# Substitutions in a minibinder against a transposase

Our target was a transposase, possibly a single domain of it: MKRRSKTVAQQCRYYEVDNIFEYMVSVYLNGNISAFGELYKELNRKDRKEFIFYLFSEVEPIHIQEIILETI

The starting design was an 85-residue minibinder: SLSPVEREKAMNVAFETIIEVGRYGATDKVVDRMIRRRIAEYGASDEAKEVARKIMAKFMTFSPSVQREIGAQIDKIRREKAADQ

A model of the two together, with the target as the first chain:
Amino acid sequence: MKRRSKTVAQQCRYYEVDNIFEYMVSVYLNGNISAFGELYKELNRKDRKEFIFYLFSEVEPIHIQEIILETI
Amino acid sequence: SLSPVEREKAMNVAFETIIEVGRYGATDKVVDRMIRRRIAEYGASDEAKEVARKIMAKFMTFSPSVQREIGAQIDKIRREKAADQ
């Protein structure tokens, strides 16, 4: 299904979360890989960069590589 | 603690270093030199430098093949806007 990109603010509002990147990581870690992929694909280019920066800043190294490789 | 401007600089320093390391490989000493050079080029703060160093410390724990793939992904994301120009 083709989706338009969304800003972080739009996704936070839609999913009712304060931190969409934290939510995305939790979705991945709970095993919902397909939903994670859809959330990532909804991000615009700027926010995809911000998500990767968030991963390196806040997430354990083993999960960083797993999650980034899933965005390929 | 980082301002939005300094945060952007730290992200650029880290991502450019990741791309270079993923493509060519590097030792920890070379990575430190890459970071210091880019901090100077961006006019970035010591706080931005430390953020970039922490990111690279995590990145350097990955295998060379994973480093190459992550570097390529980050390079692709950075280039998408340029390709539309």
């Amino acid at each position: 299904m083709k989706r338009r990109s969304k800003t972080v603010a739009q996704q936070c509002r839609y999913y009712e979360v304060d931190n969409i990147f934290e939510y995305m990581v939790s979705v991945y870690l709970n095993g919902n890989i397909s939903a994670f992929g859809e959330l990532y694909k909804e991000l615009n280019r700027k926010d995809r960069k911000e998500f990767i920066f968030y991963l390196f800043s806040e997430v354990e190294p083993i999960h960083i590589q797993e999650i980034i490789l899933e965005t390929i | 603690s980082l301002s939005p401007v300094e945060r952007e600089k730290a992200m650029n320093v880290a991502f450019e270093t990741i791309i270079e390391v993923g493509r060519y490989g590097a030792t920890d000493k070379v990575v430190d030199r890459m970071i210091r050079r880019r901090i100077a080029e961006y006019g970035a703060s010591d706080e931005a430098k430390e953020v970039a160093r922490k990111i690279m410390a995590k990145f350097m724990t990955f295998s060379p093949s994973v480093q190459r793939e992550i570097g390529a992904q980050i390079d692709k994301i950075r280039r998408e806007k340029a390709a539309d120009q």

Every structure and binding effect here was predicted by computer rather than measured.

## Arg7→Lys, Phe15→Tyr and Ile70→Val

We begin with Arg7→Lys and Phe15→Tyr in the binder's first helix, plus Ile70→Val in its fourth. This variant ranked lower than the start. Lys7 kept the arginine's salt bridge to the target's Glu50. Phe15 had nestled among the target's Lys49, Ile52 and Phe53, whereas tyrosine lay against Ile52 and hydrogen-bonded to the backbone of the other two. The shorter Val70 still reached the target's Ile68 but lost Gln65. Poorer packing may explain the drop, though we cannot blame any one substitution.

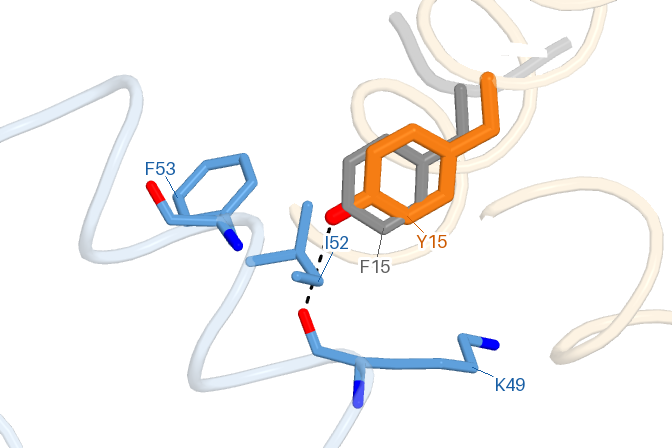
Phe15→Tyr, with the old side chain in gray, the new one in orange and the target's Lys49, Ile52 and Phe53 in blue. Dashes in these pictures mark polar contacts in a single prediction; the text counts only contacts that most of the models share.

## Met11→Gly and Phe59→Val

With Met11→Gly in helix 1 and Phe59→Val in helix 3, computed binding went down sharply. Met11 had covered the target's Lys49 and Phe53, and Phe59 had met its Phe56. The variant could not be placed reliably on the target. Both substitutions removed hydrophobic bulk, and glycine may also have loosened the helix.

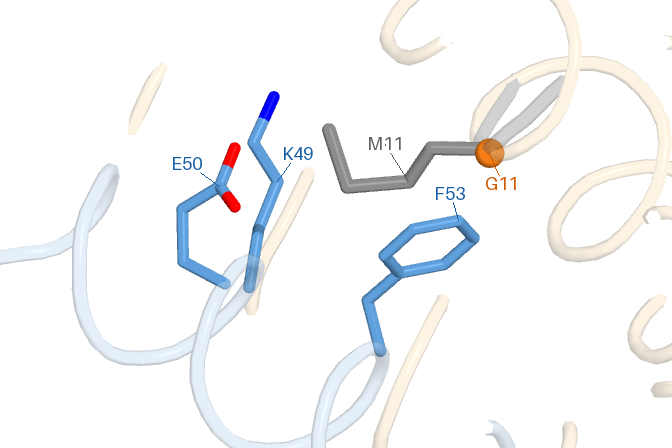
Met11→Gly, overlaid on the earlier design's pose, near the target's Lys49, Glu50 and Phe53.

## Glu69→Lys, Gln73→Val and Ile74→His

Next came Glu69→Lys, Gln73→Val and Ile74→His, all in helix 4. By the model, this variant was far less likely to bind, and no dependable complex emerged. Originally, Glu69 had touched the target's Leu69, Gln73 had hydrogen-bonded to its Thr71, and Ile74 had rested on its Ile52. A valine side chain cannot make hydrogen bonds, and histidine is a rather polar partner for isoleucine, so those two were plausible suspects.

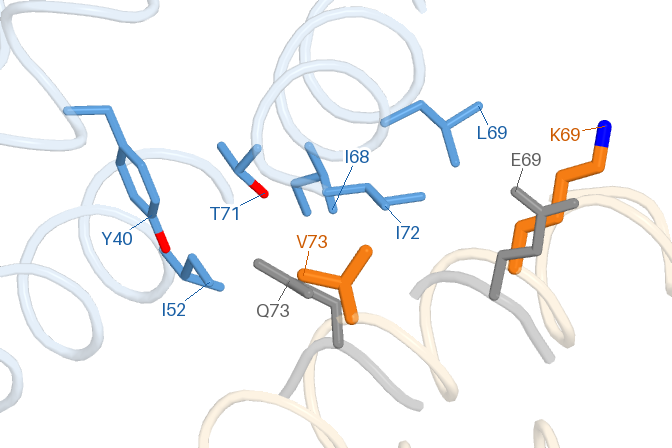
Gln73→Val and Glu69→Lys, with target residues including Ile68, Leu69, Thr71 and Ile72.

## Lys58→Arg

Lys58→Arg, alone in helix 3, ranked lower than the start. Both side chains leaned on the target's Phe56 and hydrogen-bonded to its backbone, but arginine lost the contact with the target's Pro61. The charge was unchanged, so perhaps the broad, flat end of arginine fitted this spot less well.

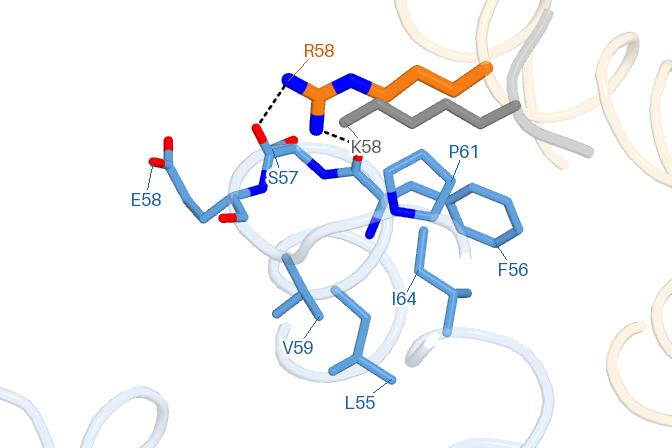
Lys58→Arg beside target residues including Phe56, Pro61 and Ile64.

## Met11→Arg

Back in helix 1, Met11→Arg left computed binding about the same, and the start remained the best design so far. Arginine preserved the methionine's contact with the target's Phe53 and added a salt bridge to its Glu50. However, it put a positive charge beside the target's Lys49, where methionine had simply packed. Attraction and repulsion may have cancelled.

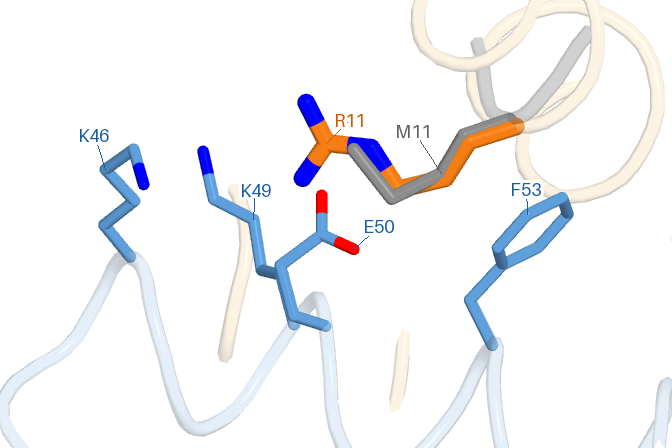
Met11→Arg among the target's Lys46, Lys49, Glu50 and Phe53.

## Ile18→Phe and Lys58→Tyr

The variant with Ile18→Phe in helix 1 and Lys58→Tyr in helix 3 was expected to be a weaker binder. Both original residues had contacted the target's Phe56. Two new rings might have crowded it, but the variant's placement was too uncertain for us to say where they went.

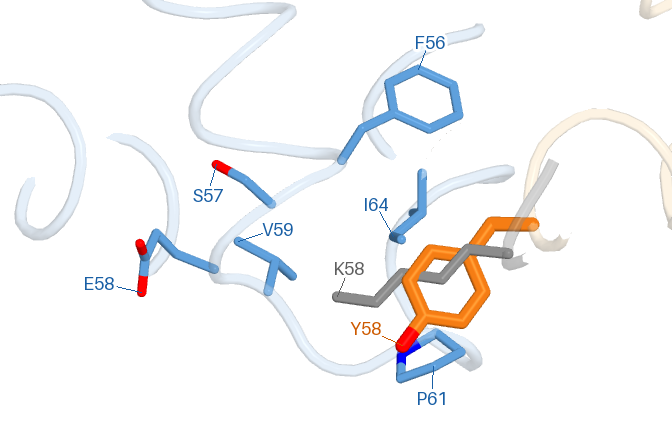
Lys58→Tyr, with target residues including Phe56, Pro61 and Ile64.

## Ile74→Met

Computed binding also went down with Ile74→Met in helix 4. Methionine retained the contact with the target's Ile52 and even reached its Phe56, while the binder's Ile77 came away from the target's Lys49. Notice that an added contact did not guarantee a gain. One possibility is that the stiffer, branched isoleucine held the local packing together better.

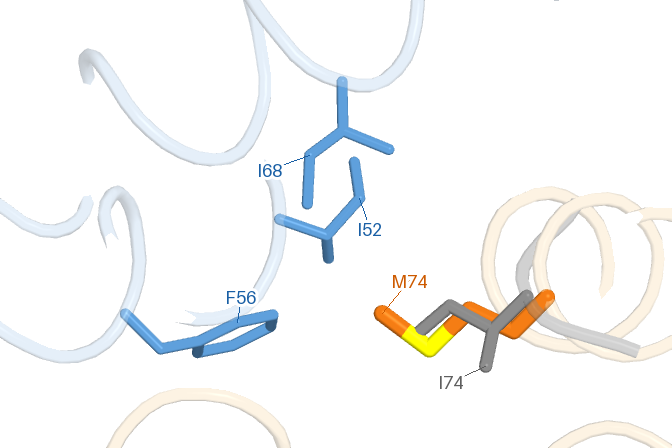
Ile74→Met next to the target's Ile52, Phe56 and Ile68.

## Glu69→Ser, Glu80→Ile and Lys81→Val

Staying in helix 4, we come to Glu69→Ser, Glu80→Ile and Lys81→Val. This variant ranked far higher and became the best design so far, with all three substitutions carried forward.

Glu80 and Lys81 had only grazed the target's Arg45. Now Ile80 and Val81 both settled against it, Val81 also met the target's Lys49, and the binder's Asp84 formed a salt bridge to Arg45. Ser69, meanwhile, scarcely reached the target's Leu69. Remember that arginine and lysine have hydrocarbon stems that nonpolar residues can cover. That packing, and the removal of a positive charge near a basic patch, could have helped, although the contributions were not separated.

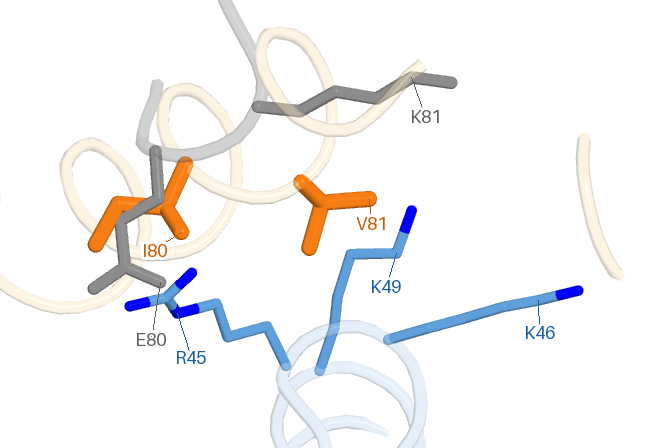
Lys81→Val and Glu80→Ile by the target's Arg45, Lys46 and Lys49, with the old binder overlaid on the new pose.

## Phe15→Ile, Ile80→Glu and Val81→Gln

On that new background, Phe15→Ile, Ile80→Glu and Val81→Gln sent computed binding steeply down. Glu80 made a salt bridge to the target's Arg45, and Gln81 traded packing for a hydrogen bond to its Lys49. Over in helix 1, Ile15 kept Lys49 but lost the target's Ile52 and Phe53. The new polar interactions may have been poor compensation for the missing ring.

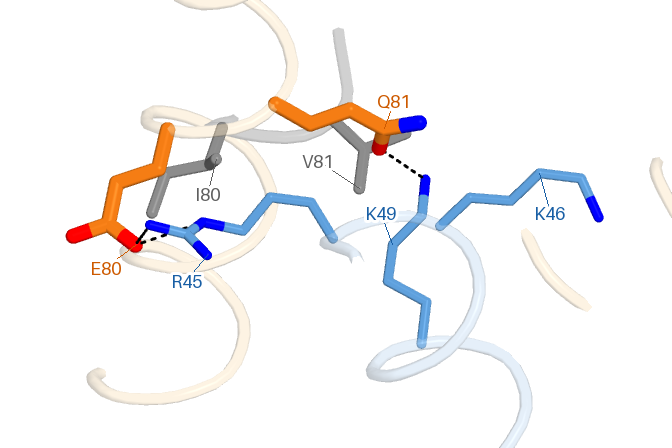
Val81→Gln and Ile80→Glu facing the target's Arg45, Lys46 and Lys49.

## Ala52→Val

Ala52→Val, in the binder's third helix, made binding less likely by the model. Neither residue touched the target consistently, yet the binder's Ile70 lost the target's Gln65, and Asp84 lost its salt bridge to Arg45. The effect was presumably indirect, perhaps through extra bulk shifting the binder's helices.

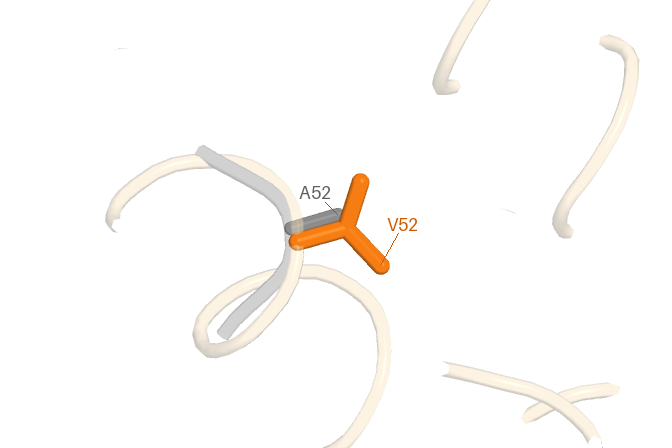
Ala52→Val in the binder, with no target residue near enough to draw.

## Thr61→Tyr and Val81→Trp

Together, Thr61→Tyr in helix 3 and Val81→Trp in helix 4 ranked lower than the best design so far. Tyr61 engaged the target's Pro61, which threonine had only brushed, and Trp81 added the target's Ile52 to the valine's contacts. Elsewhere, though, the binder's Phe59 and Phe62 let go of the target's Phe56, and Ile70 left its Ile68. The larger rings may have levered the central interface out of position.

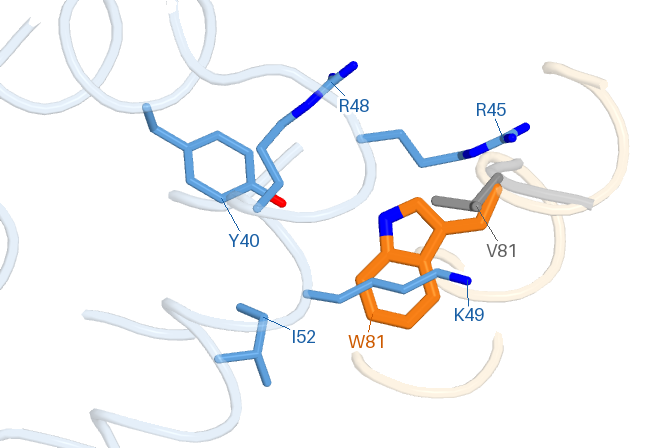
Val81→Trp near target residues including Arg45, Lys49 and Ile52, with the old binder overlaid on the new pose.

## Ala10→Ser and Phe15→Val

With Ala10→Ser and Phe15→Val in helix 1, the design was expected to be a much weaker binder, and it found no convincing position on the target. Ala10 had hardly touched the target's Phe53, whereas Phe15 had spanned its Lys49, Ile52 and Phe53. Losing the ring seemed the likelier cause, though serine also favors helices less than alanine does.

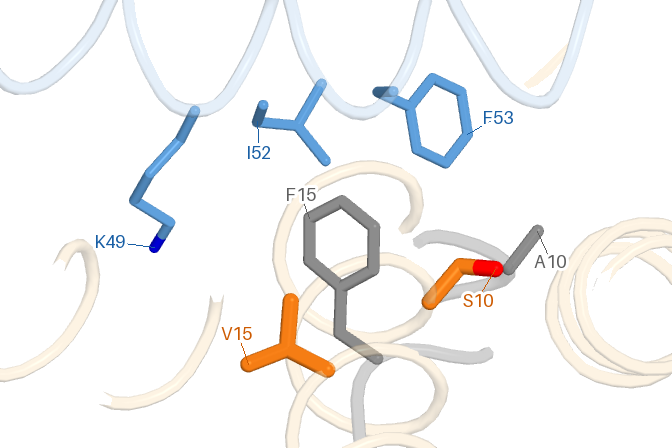
Phe15→Val and Ala10→Ser, with the target's Lys49, Ile52 and Phe53.

## Tyr24→Asn and Ser69→Lys

Now take Tyr24→Asn in helix 1 and Ser69→Lys in helix 4. Computed binding went up, and both joined the best design so far. Position 24 had no lasting target contact before or after. Lys69 lay against the target's Leu69, which serine had barely reached, so its length may have helped. We cannot exclude an indirect contribution from Asn24.

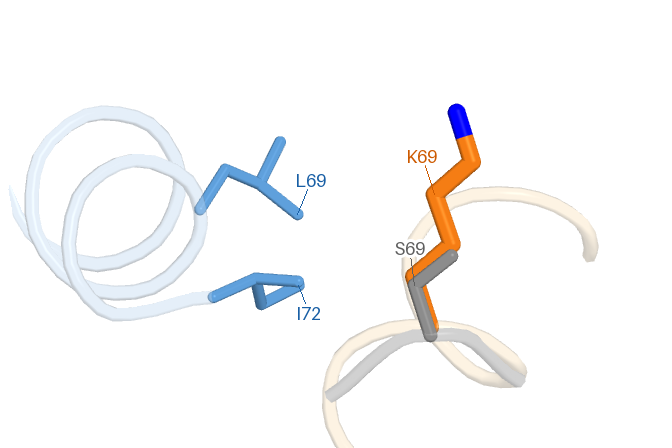
Ser69→Lys in the binder, beside the target's Leu69 and Ile72.

## Ile80→Glu

Ile80→Glu, this time alone, restored the starting residue in helix 4. It ranked higher and was carried forward. Both side chains rested against the target's Arg45. A negative charge might suit that basic neighborhood, but no new salt bridge appeared, so the contacts did not really explain the gain. The result did suggest that Ile80 had not driven the earlier large improvement, and that Glu80 had not caused the fall when it accompanied Ile15 and Gln81.

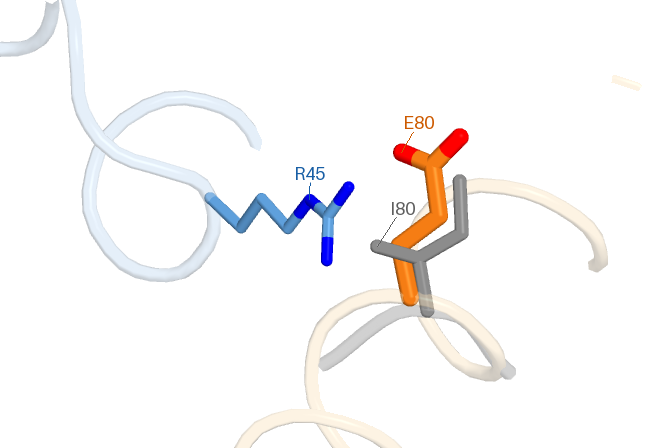
Ile80→Glu alongside the target's Arg45.

## Phe15→Val, Phe62→Tyr and Lys69→Glu

Another variant combined Phe15→Val in helix 1, Phe62→Tyr in the loop before helix 4, and Lys69→Glu within that helix. The model judged it far less likely to bind and offered no trustworthy arrangement. Phe62 had sat among the target's Phe56, Pro61, Ile64 and Gln65, where a hydroxyl might be awkward, and Lys69 had touched its Leu69. The causes were entangled, but once again a large drop accompanied the loss of the ring at position 15.

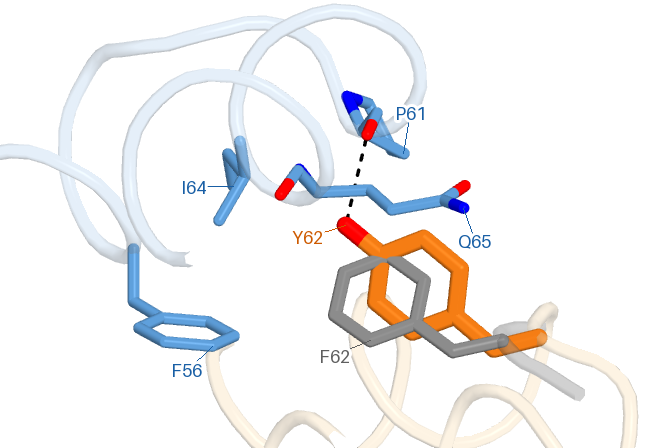
Phe62→Tyr amid the target's Phe56, Pro61, Ile64 and Gln65.

## Met11→Trp and Val81→Glu

Met11→Trp in helix 1 and Val81→Glu in helix 4 brought computed binding down. Like methionine, tryptophan covered the target's Lys49 and Phe53, but the binder's Phe15 lost its own contact with Phe53. Glu81 kept the valine's partners, added the target's Lys46 and formed a salt bridge to its Lys49. Tryptophan may have displaced Phe15, or the salt bridge may not have repaid the cost of taking glutamate out of water.

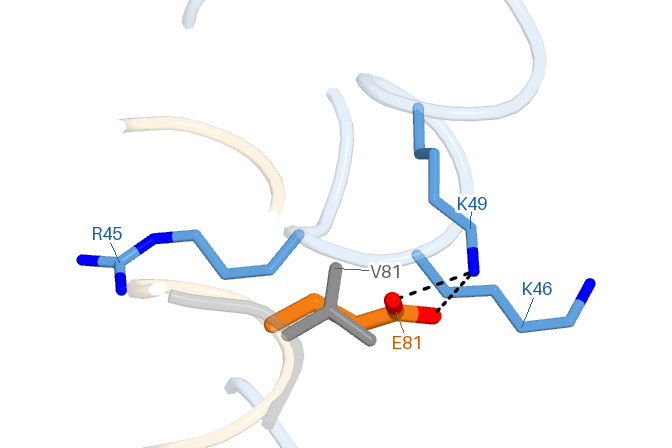
Val81→Glu near the target's Arg45, Lys46 and Lys49.

## Ile18→Val and Ile55→Val

Ile18→Val in helix 1 and Ile55→Val in helix 3 left the ranking essentially unchanged, and neither was kept. Val18 no longer held the target's Phe56, but Val55 still reached both its Phe53 and Phe56, and the binder's Lys58 regained packing against Phe56. The neighbors apparently covered that ring well enough to absorb a small trim.

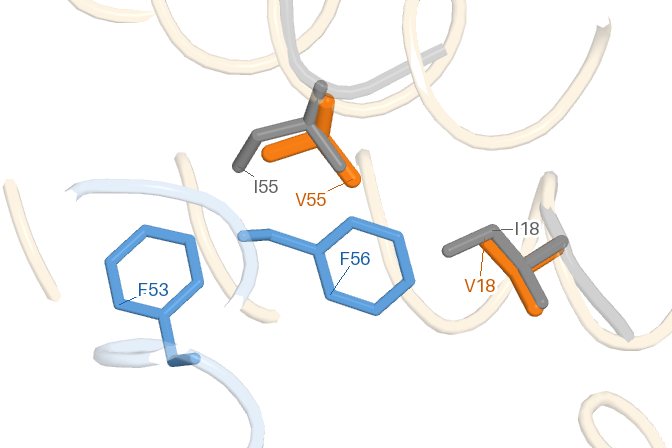
Ile55→Val and Ile18→Val, with the target's Phe53 and Phe56.

## The final design and what this target wants

The best design overall came from the lone Ile80→Glu variant: SLSPVEREKAMNVAFETIIEVGRNGATDKVVDRMIRRRIAEYGASDEAKEVARKIMAKFMTFSPSVQRKIGAQIDKIRREVAADQ

It differed from the start by Tyr24→Asn, Glu69→Lys and Lys81→Val. It ranked far higher, and its interface was predicted with confidence.

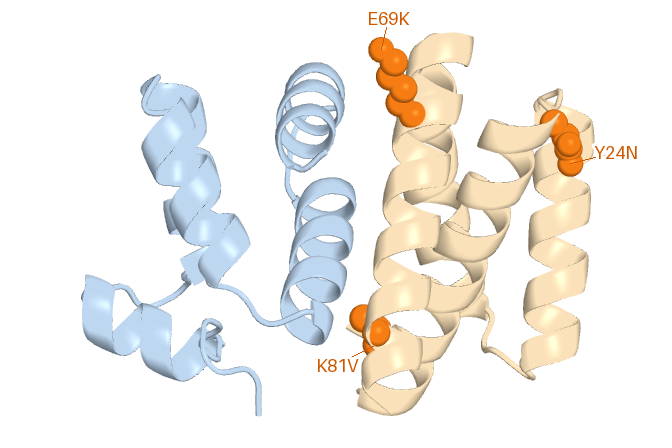
The whole final complex, with the target in pale blue, the binder in pale orange and the side chains that differ from the start as orange spheres.

So what did the predictions favor? First, they favored a close hydrophobic fit over the target's Ile52, Phe53 and Phe56, supplied by the binder's Met11, Phe15, Ile55, Phe59, Phe62 and Ile74. Every variant that replaced Phe15 ranked lower, although none changed it alone. Isoleucine was preferred to methionine at 74, and lysine to arginine at 58. There was some freedom, since arginine was tolerated at 11, as were valines at 18 and 55.

Second, they favored engaging the target's basic patch around Arg45 and Lys49 with a compact nonpolar residue at binder position 81, flanked by the acidic Glu80 and Asp84. Earlier in that helix, the best design offered a long lysine to the target's Leu69 and kept Gln73 hydrogen-bonded to its Thr71.

Finally, the predictions argued against stripping the large side chains from the hydrophobic center, crowding the interface with extra aromatic rings, or enlarging the binder's Ala52. New contacts often came with losses elsewhere, so judge each substitution by what happens across the whole interface.